Side-chain swaps in a minibinder against a Dissulfurispira thermophila nucleotidyltransferase

The surface that the binder covered on this nucleotidyltransferase ran from a helix bearing exposed tyrosine and leucine side chains, across an acidic patch of strands and loops, to a proline and the helix that followed it. The binder was an 85-residue helical miniprotein. Every structure and every effect on binding described here was computed rather than measured.

Target sequence: MIRFKKLPDDIKERIERLRDFLFGHPEIIFAYFFGGLAKEGHSPLSDVDIAIYVKNPRRFDYLRFYSEITDFLGTEEVDLVVLNSAPITLSGRILQSKKILIDKEPFLRHKFESLVIRKFLDFQYREKQIFKERFRID

Starting binder sequence: SEELKKEVLAAYREVLSLVPLEPKDEEKLRKVVERIEAKGTKKEQRALLRQQRRVIAEAKDPGVSPEELREMVRALIPNFRGFLQ

Backbone model:
């Protein structure tokens, strides 16, 4: 599918100002920017990839937040991941390219990242052991 | 638009084919999806579609367990709780 929708010309400036919006939001504990726009030189057709860790996912008004973000950024090309319920492998990929947008609780964020890294490495170890046993490779 | 509504329903069917849910959760998800398709704004429909497509993409990753997929799908319900009244 070919898309012709273009991100706003000032998308990078809007992302920098996004920090104040997120910091003022009572439910957002920390947030990352990740993916294509987190890396230099990517196309203006890239989605804005944002990951959030929320205080109480059962009470979090996801739709209101998504609407506020898209209005603030001037684009609906937003991929919003709620880390509280994300798979370990998705979380691990996000950590690989992340840039911190806000961090209200550094100890909690470090605990989260350590847990994801530990579980991701544990998964990789089990996959290597299954592969070695199946094909007798050391 | 009418195309966006069709995309929301198509993605819903694909999620159900990939991620078996308990009947109570499946019923709640059905209500959310149908109500967003029928009376959600374009932004609400796109928000749901993006989350459904994320589930479909993660279902292709062998590193994502069936329980993790179920948790992703179950999270759609509270994310769109305004449509469950």
């Amino acid at each position: 599918m070919i898309r012709f929708k273009k991100l706003p010309d000032d998308i990078k400036e809007r992302i920098e100002r996004l920090r104040d919006f997120l910091f003022g939001h009572p439910e957002i504990i920390f947030a990352y920017f990740f993916g294509g726009l987190a890396k230099e030189g990517h196309s203006p057709l890239s989605d804005v990839d944002i990951a959030i860790y929320v205080k109480n996912p059962r009470r979090f008004d996801y739709l209101r937040f998504y609407s506020e973000i898209t209005d603030f950024l001037g684009t609906e090309e937003v991929d919003l991941v709620v880390l509280n319920s994300a798979p370990i492998t998705l979380s691990g990929r996000i950590l690989q390219s992340k840039k911190i947008l806000i961090d209200k609780e550094p100890f909690l964020r470090h605990k989260f990242e350590s847990l994801v890294i530990r579980k991701f490495l544990d998964f990789q170890y089990r996959e290597k052991q299954i592969f070695k046993e199946r094909f007798r490779i050391d | 638009s009418e195309e966006l509504k069709k995309e929301v329903l198509a993605a819903y069917r694909e999620v159900l084919s990939l991620v078996p849910l308990e009947p109570k959760d499946e019923e709640k998800l059905r209500k959310v999806v149908e109500r967003i398709e029928a009376k959600g704004t374009k932004k609400e429909q796109r928000a749901l579609l993006r989350q459904q497509r994320r589930v479909i993409a993660e279902a292709k990753d062998p590193g994502v367990s069936p329980e993790e997929l179920r948790e992703m799908v179950r999270a759609l319900i509270p994310n769109f709780r305004g449509f469950l009244q």

At the start, binder helix 3 presented K43, R46, R50 and R54 to acidic target residues, while binder E58 and D61 paired with target R93. Helix 4 laid E68 and M72 against target P87, and N79, F80 and F83 against the patch formed by target Y62 and L63. Each variant was made by swapping binder residues in the reference, the best design up to that point, and was compared with it.

1. The swap M72H gave a better predicted binder, which became the reference. Histidine rested against target P87, as methionine had. Elsewhere, binder A75 reached P87, E68 met target F123, and Q51 traded packing against target Y62 for a hydrogen bond to the target L80 backbone. Binder R54 also no longer lay near the like charge of target R93. The gain may have come from these small adjustments across the interface.

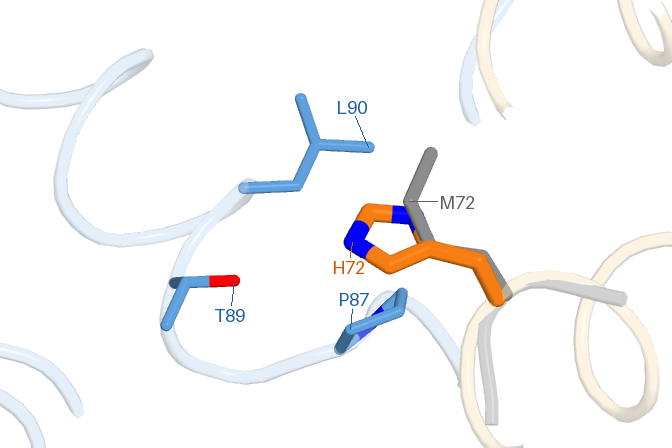
M72H near target P87, T89 and L90, with the old binder laid onto the new pose, the old side chain gray, the new one orange and target residues blue. The close-ups each come from a single predicted structure, whose polar contacts are dashed; a bond that most other predictions lack is treated as absent in the text.

2. A variant combining Q51E with H72M ranked lower. Glutamate kept the hydrogen bond to target Y62 but lost the one to the target L80 backbone, plausibly because it lacks glutamine's amide donor. Methionine still lay against target P87, though binder A75 no longer did. Undoing the earlier gain could alone account for the drop, so the cost of Q51E remained uncertain.

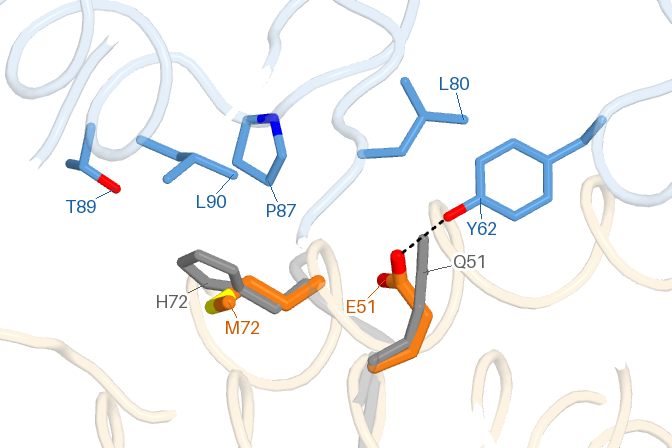
Q51E and H72M with target Y62, L80, P87, T89 and L90.

3. With E44P, the design was a far poorer predicted binder. Glutamate had leaned against target L63, whereas proline found no lasting partner. The binder shifted, gaining bonds around target L90 and R93 but losing those from K43 to target T70 and D71 and from R50 to target D79. Proline cannot donate a backbone hydrogen bond and may have distorted helix 3.

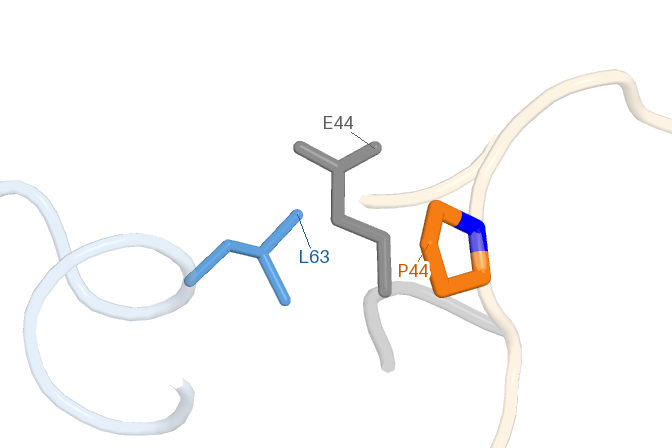
E44P beside target L63.

4. P78Q left the ranking essentially unchanged, and the reference was kept. Proline had made no sustained contact, and glutamine only grazed target P57 and S85, suggesting a peripheral position in helix 4. The bond from binder Q51 to the target L80 backbone disappeared at no evident cost.

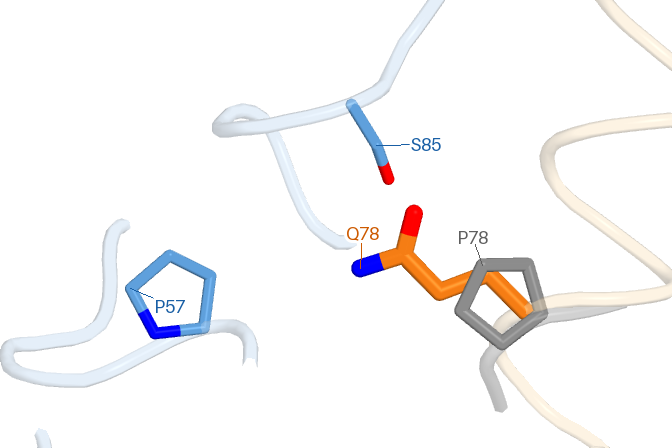
P78Q with target P57 and S85.

5. The E58P variant ranked about level with the reference and was not adopted. It gave up the salt bridge from this helix 3 position to target R93, and binder R50 lost its bridge to target D79. Binder D61 offered R93 another acidic partner, which may explain the tolerance.

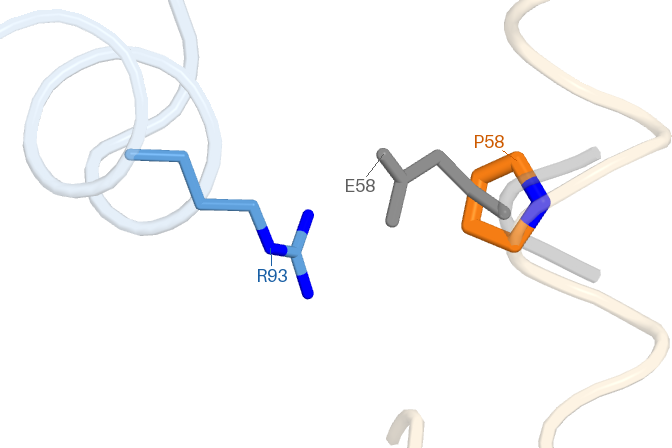
E58P beside target R93.

6. Together, K43R and F80A ranked far lower. Lysine had bonded to target S67, T70 and D71, and phenylalanine had covered target L63. The variant could not be placed reliably on the target, so its contacts were unknown. Loss of a large nonpolar side chain was a plausible cause, but could not be separated from the effect of arginine.

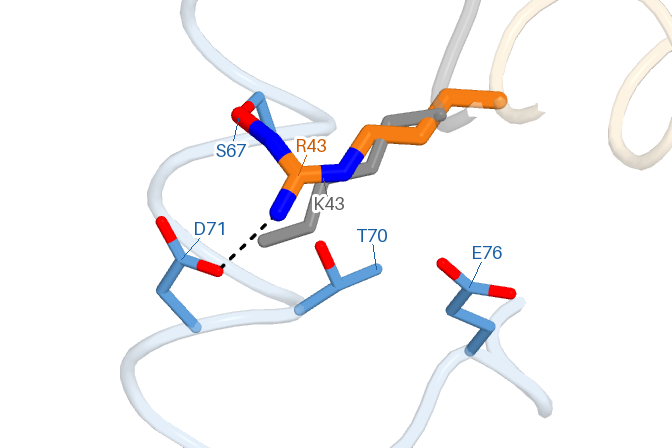
K43R with target S67, T70, D71 and E76.

7. E44W produced a much poorer predicted binder. Tryptophan touched target L63, as glutamate had, while binder R50 lost target D79 and Q51 lost the target L80 backbone. The same losses had been harmless in variant 5, so the contacts did not explain the fall.

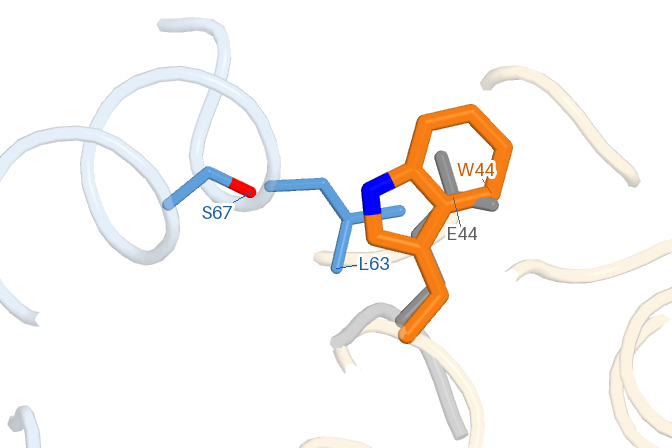
E44W with target L63 and S67.

8. Pairing A47M with E58I sent the ranking far lower. Alanine in helix 3 had sat against target Y66, and methionine spread onto target Y62 and L63 as well. Isoleucine abandoned the salt bridge to target R93. Since that bridge had been dispensable in variant 5, crowding by methionine seemed the likelier cause, although A47M was not tested alone.

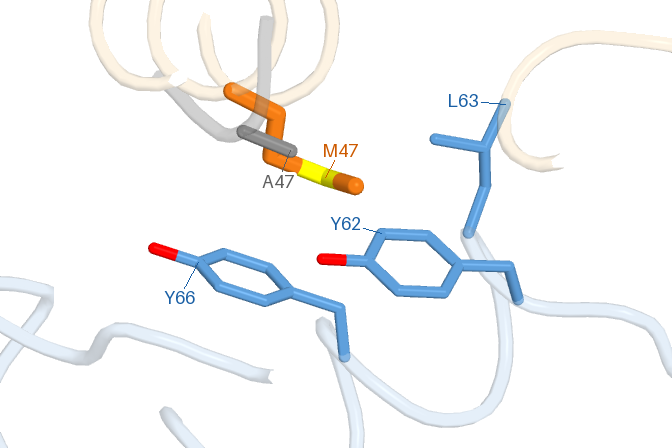
A47M with target Y62, L63 and Y66.

9. The variant carrying Q51R and E58F was a poorer predicted binder. Arginine exchanged hydrogen bonds to target Y62 and L80 for a salt bridge to target D79, and phenylalanine lay against target R93 without pairing its charge. Binder R50 lost D79, while R54 gained target D47 and D49. The added arginine may have competed with its neighbours for the acidic patch, but neither swap was isolated.

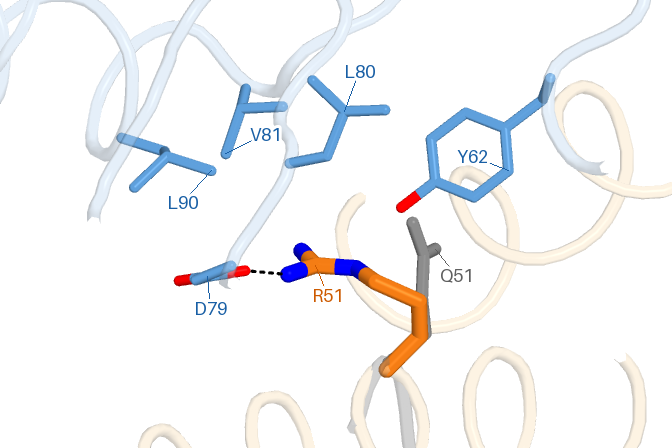
Q51R with target Y62, D79, L80, V81 and L90.

10. S65P and E71I together ranked higher, and joined H72 in the new reference. In the binder loop, proline reached target F123, where serine had had no regular partner. In helix 4, isoleucine settled against target P87, which glutamate had only brushed. Binder E68 also gained P87, and R54 a salt bridge to target D49. Both swaps put nonpolar side chains against target rings, and either or both may have helped.

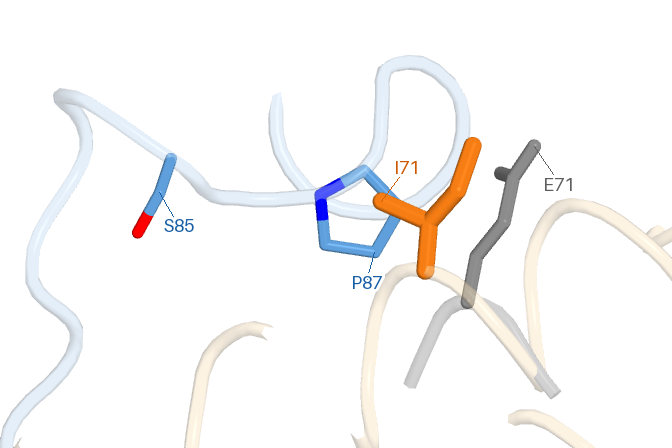
E71I with target S85 and P87.

11. N79L made no appreciable difference to the ranking and was not carried forward. Leucine lay against target Y62 just as asparagine had, suggesting that this helix 4 contact did not depend on the amide and gained little from a more hydrophobic group of similar size.

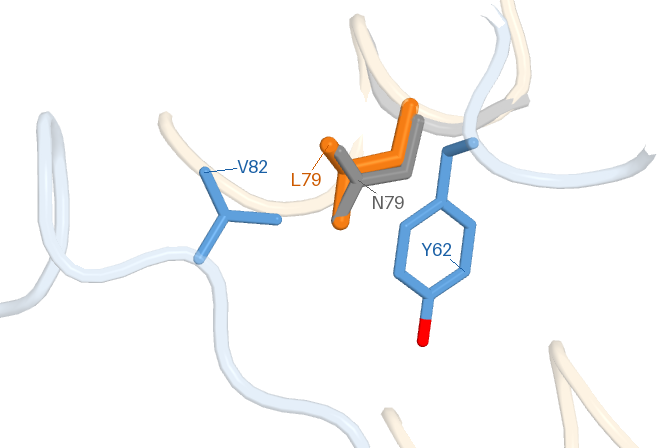
N79L with target Y62 and V82.

12. A far poorer predicted binder resulted from F80W. Tryptophan still met target L63, while binder K43 lost its hydrogen bond to the target S67 backbone. These modest changes hardly accounted for the drop. The larger ring may have fitted badly in a space suited to phenylalanine.

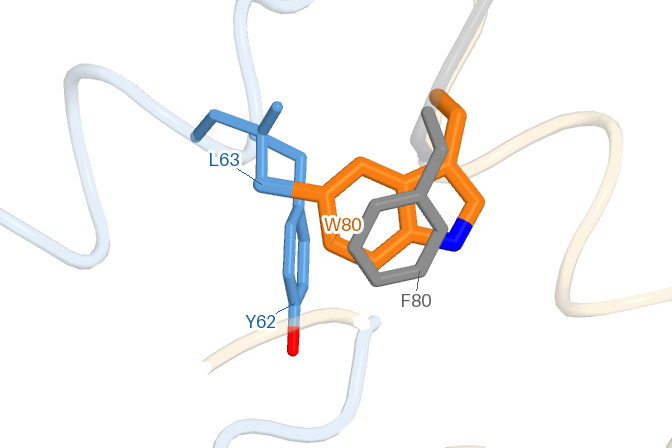
F80W with target Y62 and L63.

13. With R46W and D61F, the design ranked much like the reference, which stayed in place. Salt bridges to target E76 and R93 gave way to packing, by tryptophan against target I2 and E76 and by phenylalanine against R93. The like-charge approach to target K5 vanished and binder K43 took up a bridge to E76, so gains and losses may have cancelled.

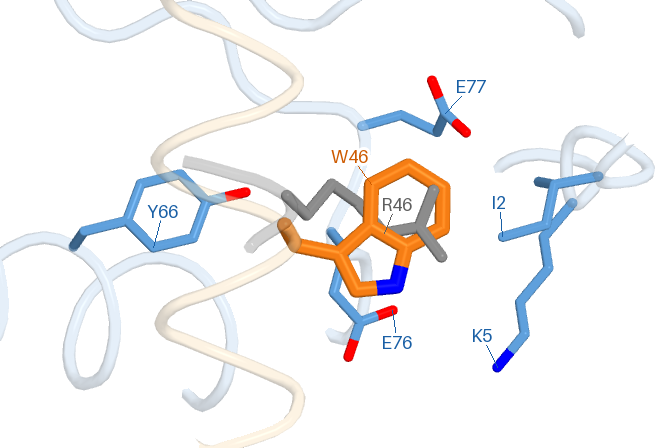
R46W with target I2, K5, Y66, E76 and E77.

14. The combination of F80G and R81F ranked far lower. Glycine removed the ring that had covered target L63, and phenylalanine could not supply arginine's hydrogen bonds to the backbone of target P57, R58 and F60. No dependable bound arrangement emerged. Either loss, or glycine's tendency to loosen a helix, could have been responsible.

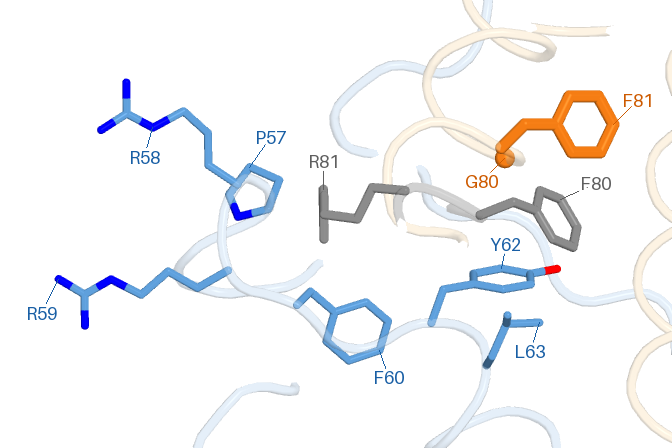
F80G and R81F, with the variant laid onto the earlier design's pose, near target P57, R58, R59, F60, Y62 and L63.

15. A75G was neither a better nor a poorer predicted binder, and alanine was retained. Its methyl group had rested on target S85, which glycine scarcely reached. This small helix 4 contact apparently contributed little.

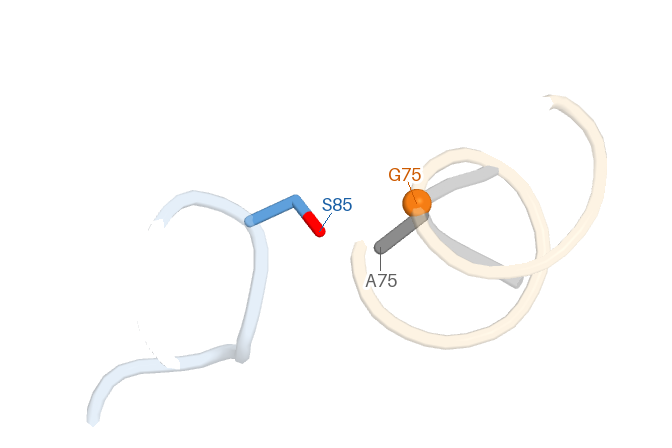
A75G beside target S85.

16. The F83I variant ranked lower. Phenylalanine had pressed against target L63, but the shorter, branched isoleucine only skimmed it. Helix 3 also lost contacts with target S67, E76 and D79. Hydrophobic character alone seemed insufficient without the reach of the ring.

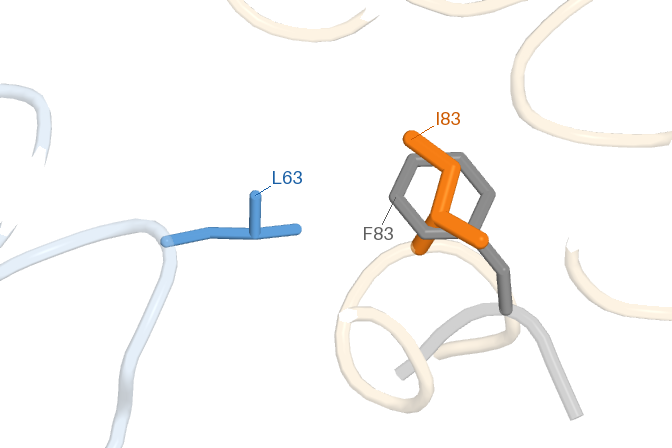
F83I beside target L63.

17. R50M with F80V yielded a much poorer predicted binder. Arginine had formed salt bridges with target D47, E77 and D79, whereas neutral methionine lay against target Y66 and E76 in a different binding pose. Valine met target S85 instead of L63. Charge pairing and nonpolar packing were disturbed together, so neither swap could be blamed alone.

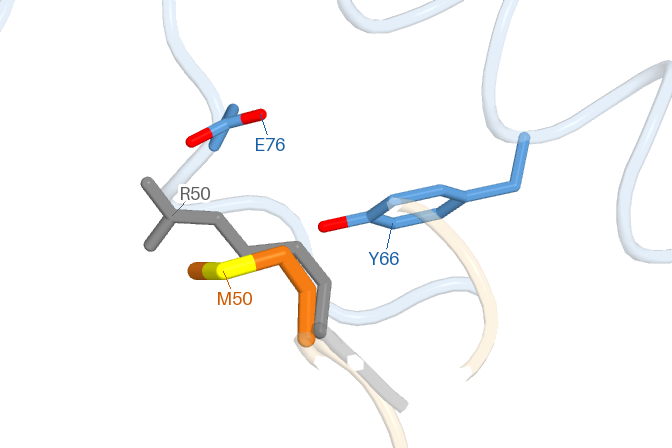
R50M with target Y66 and E76, the old binder laid onto the new pose.

The best design overall was variant 10, which carried M72H, S65P and E71I. It ranked far higher than the starting design, and its interface was predicted with confidence.

Final binder sequence: SEELKKEVLAAYREVLSLVPLEPKDEEKLRKVVERIEAKGTKKEQRALLRQQRRVIAEAKDPGVPPEELRIHVRALIPNFRGFLQ

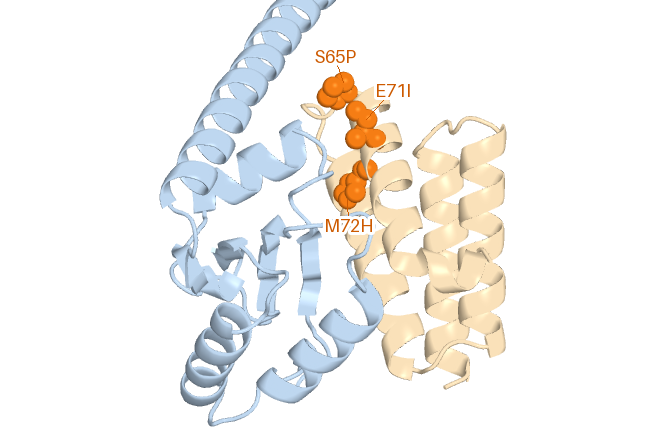
The final complex, with the target pale blue, the binder pale orange and the side chains that differ from the start as orange spheres.

The predictions favored a binder that met the target's acidic patch with positive charge and fitted closely against the nonpolar surfaces on either side. In helix 3, K43, R50 and R54 supplied that charge, although none was swapped alone. The better designs also kept glutamate at 44, a small alanine at 47 against target Y66, and a hydrogen-bonding glutamine at 51. In helix 4, phenylalanine was preferred at both 80 and 83 over target L63, alongside R81 bonded to the target backbone. The gains came near target P87 and F123, from histidine at binder position 72 and from proline at 65 together with isoleucine at 71.

Binder positions 58, 75, 78 and 79 each tolerated a swap without benefit, as did 46 and 61 jointly. The predictions disfavored proline or tryptophan at 44, isoleucine at 83 and every variant that replaced F80. On the weaker evidence of paired swaps, they also argued against bulk at 47, charge at 51 and loss of the arginine at 50.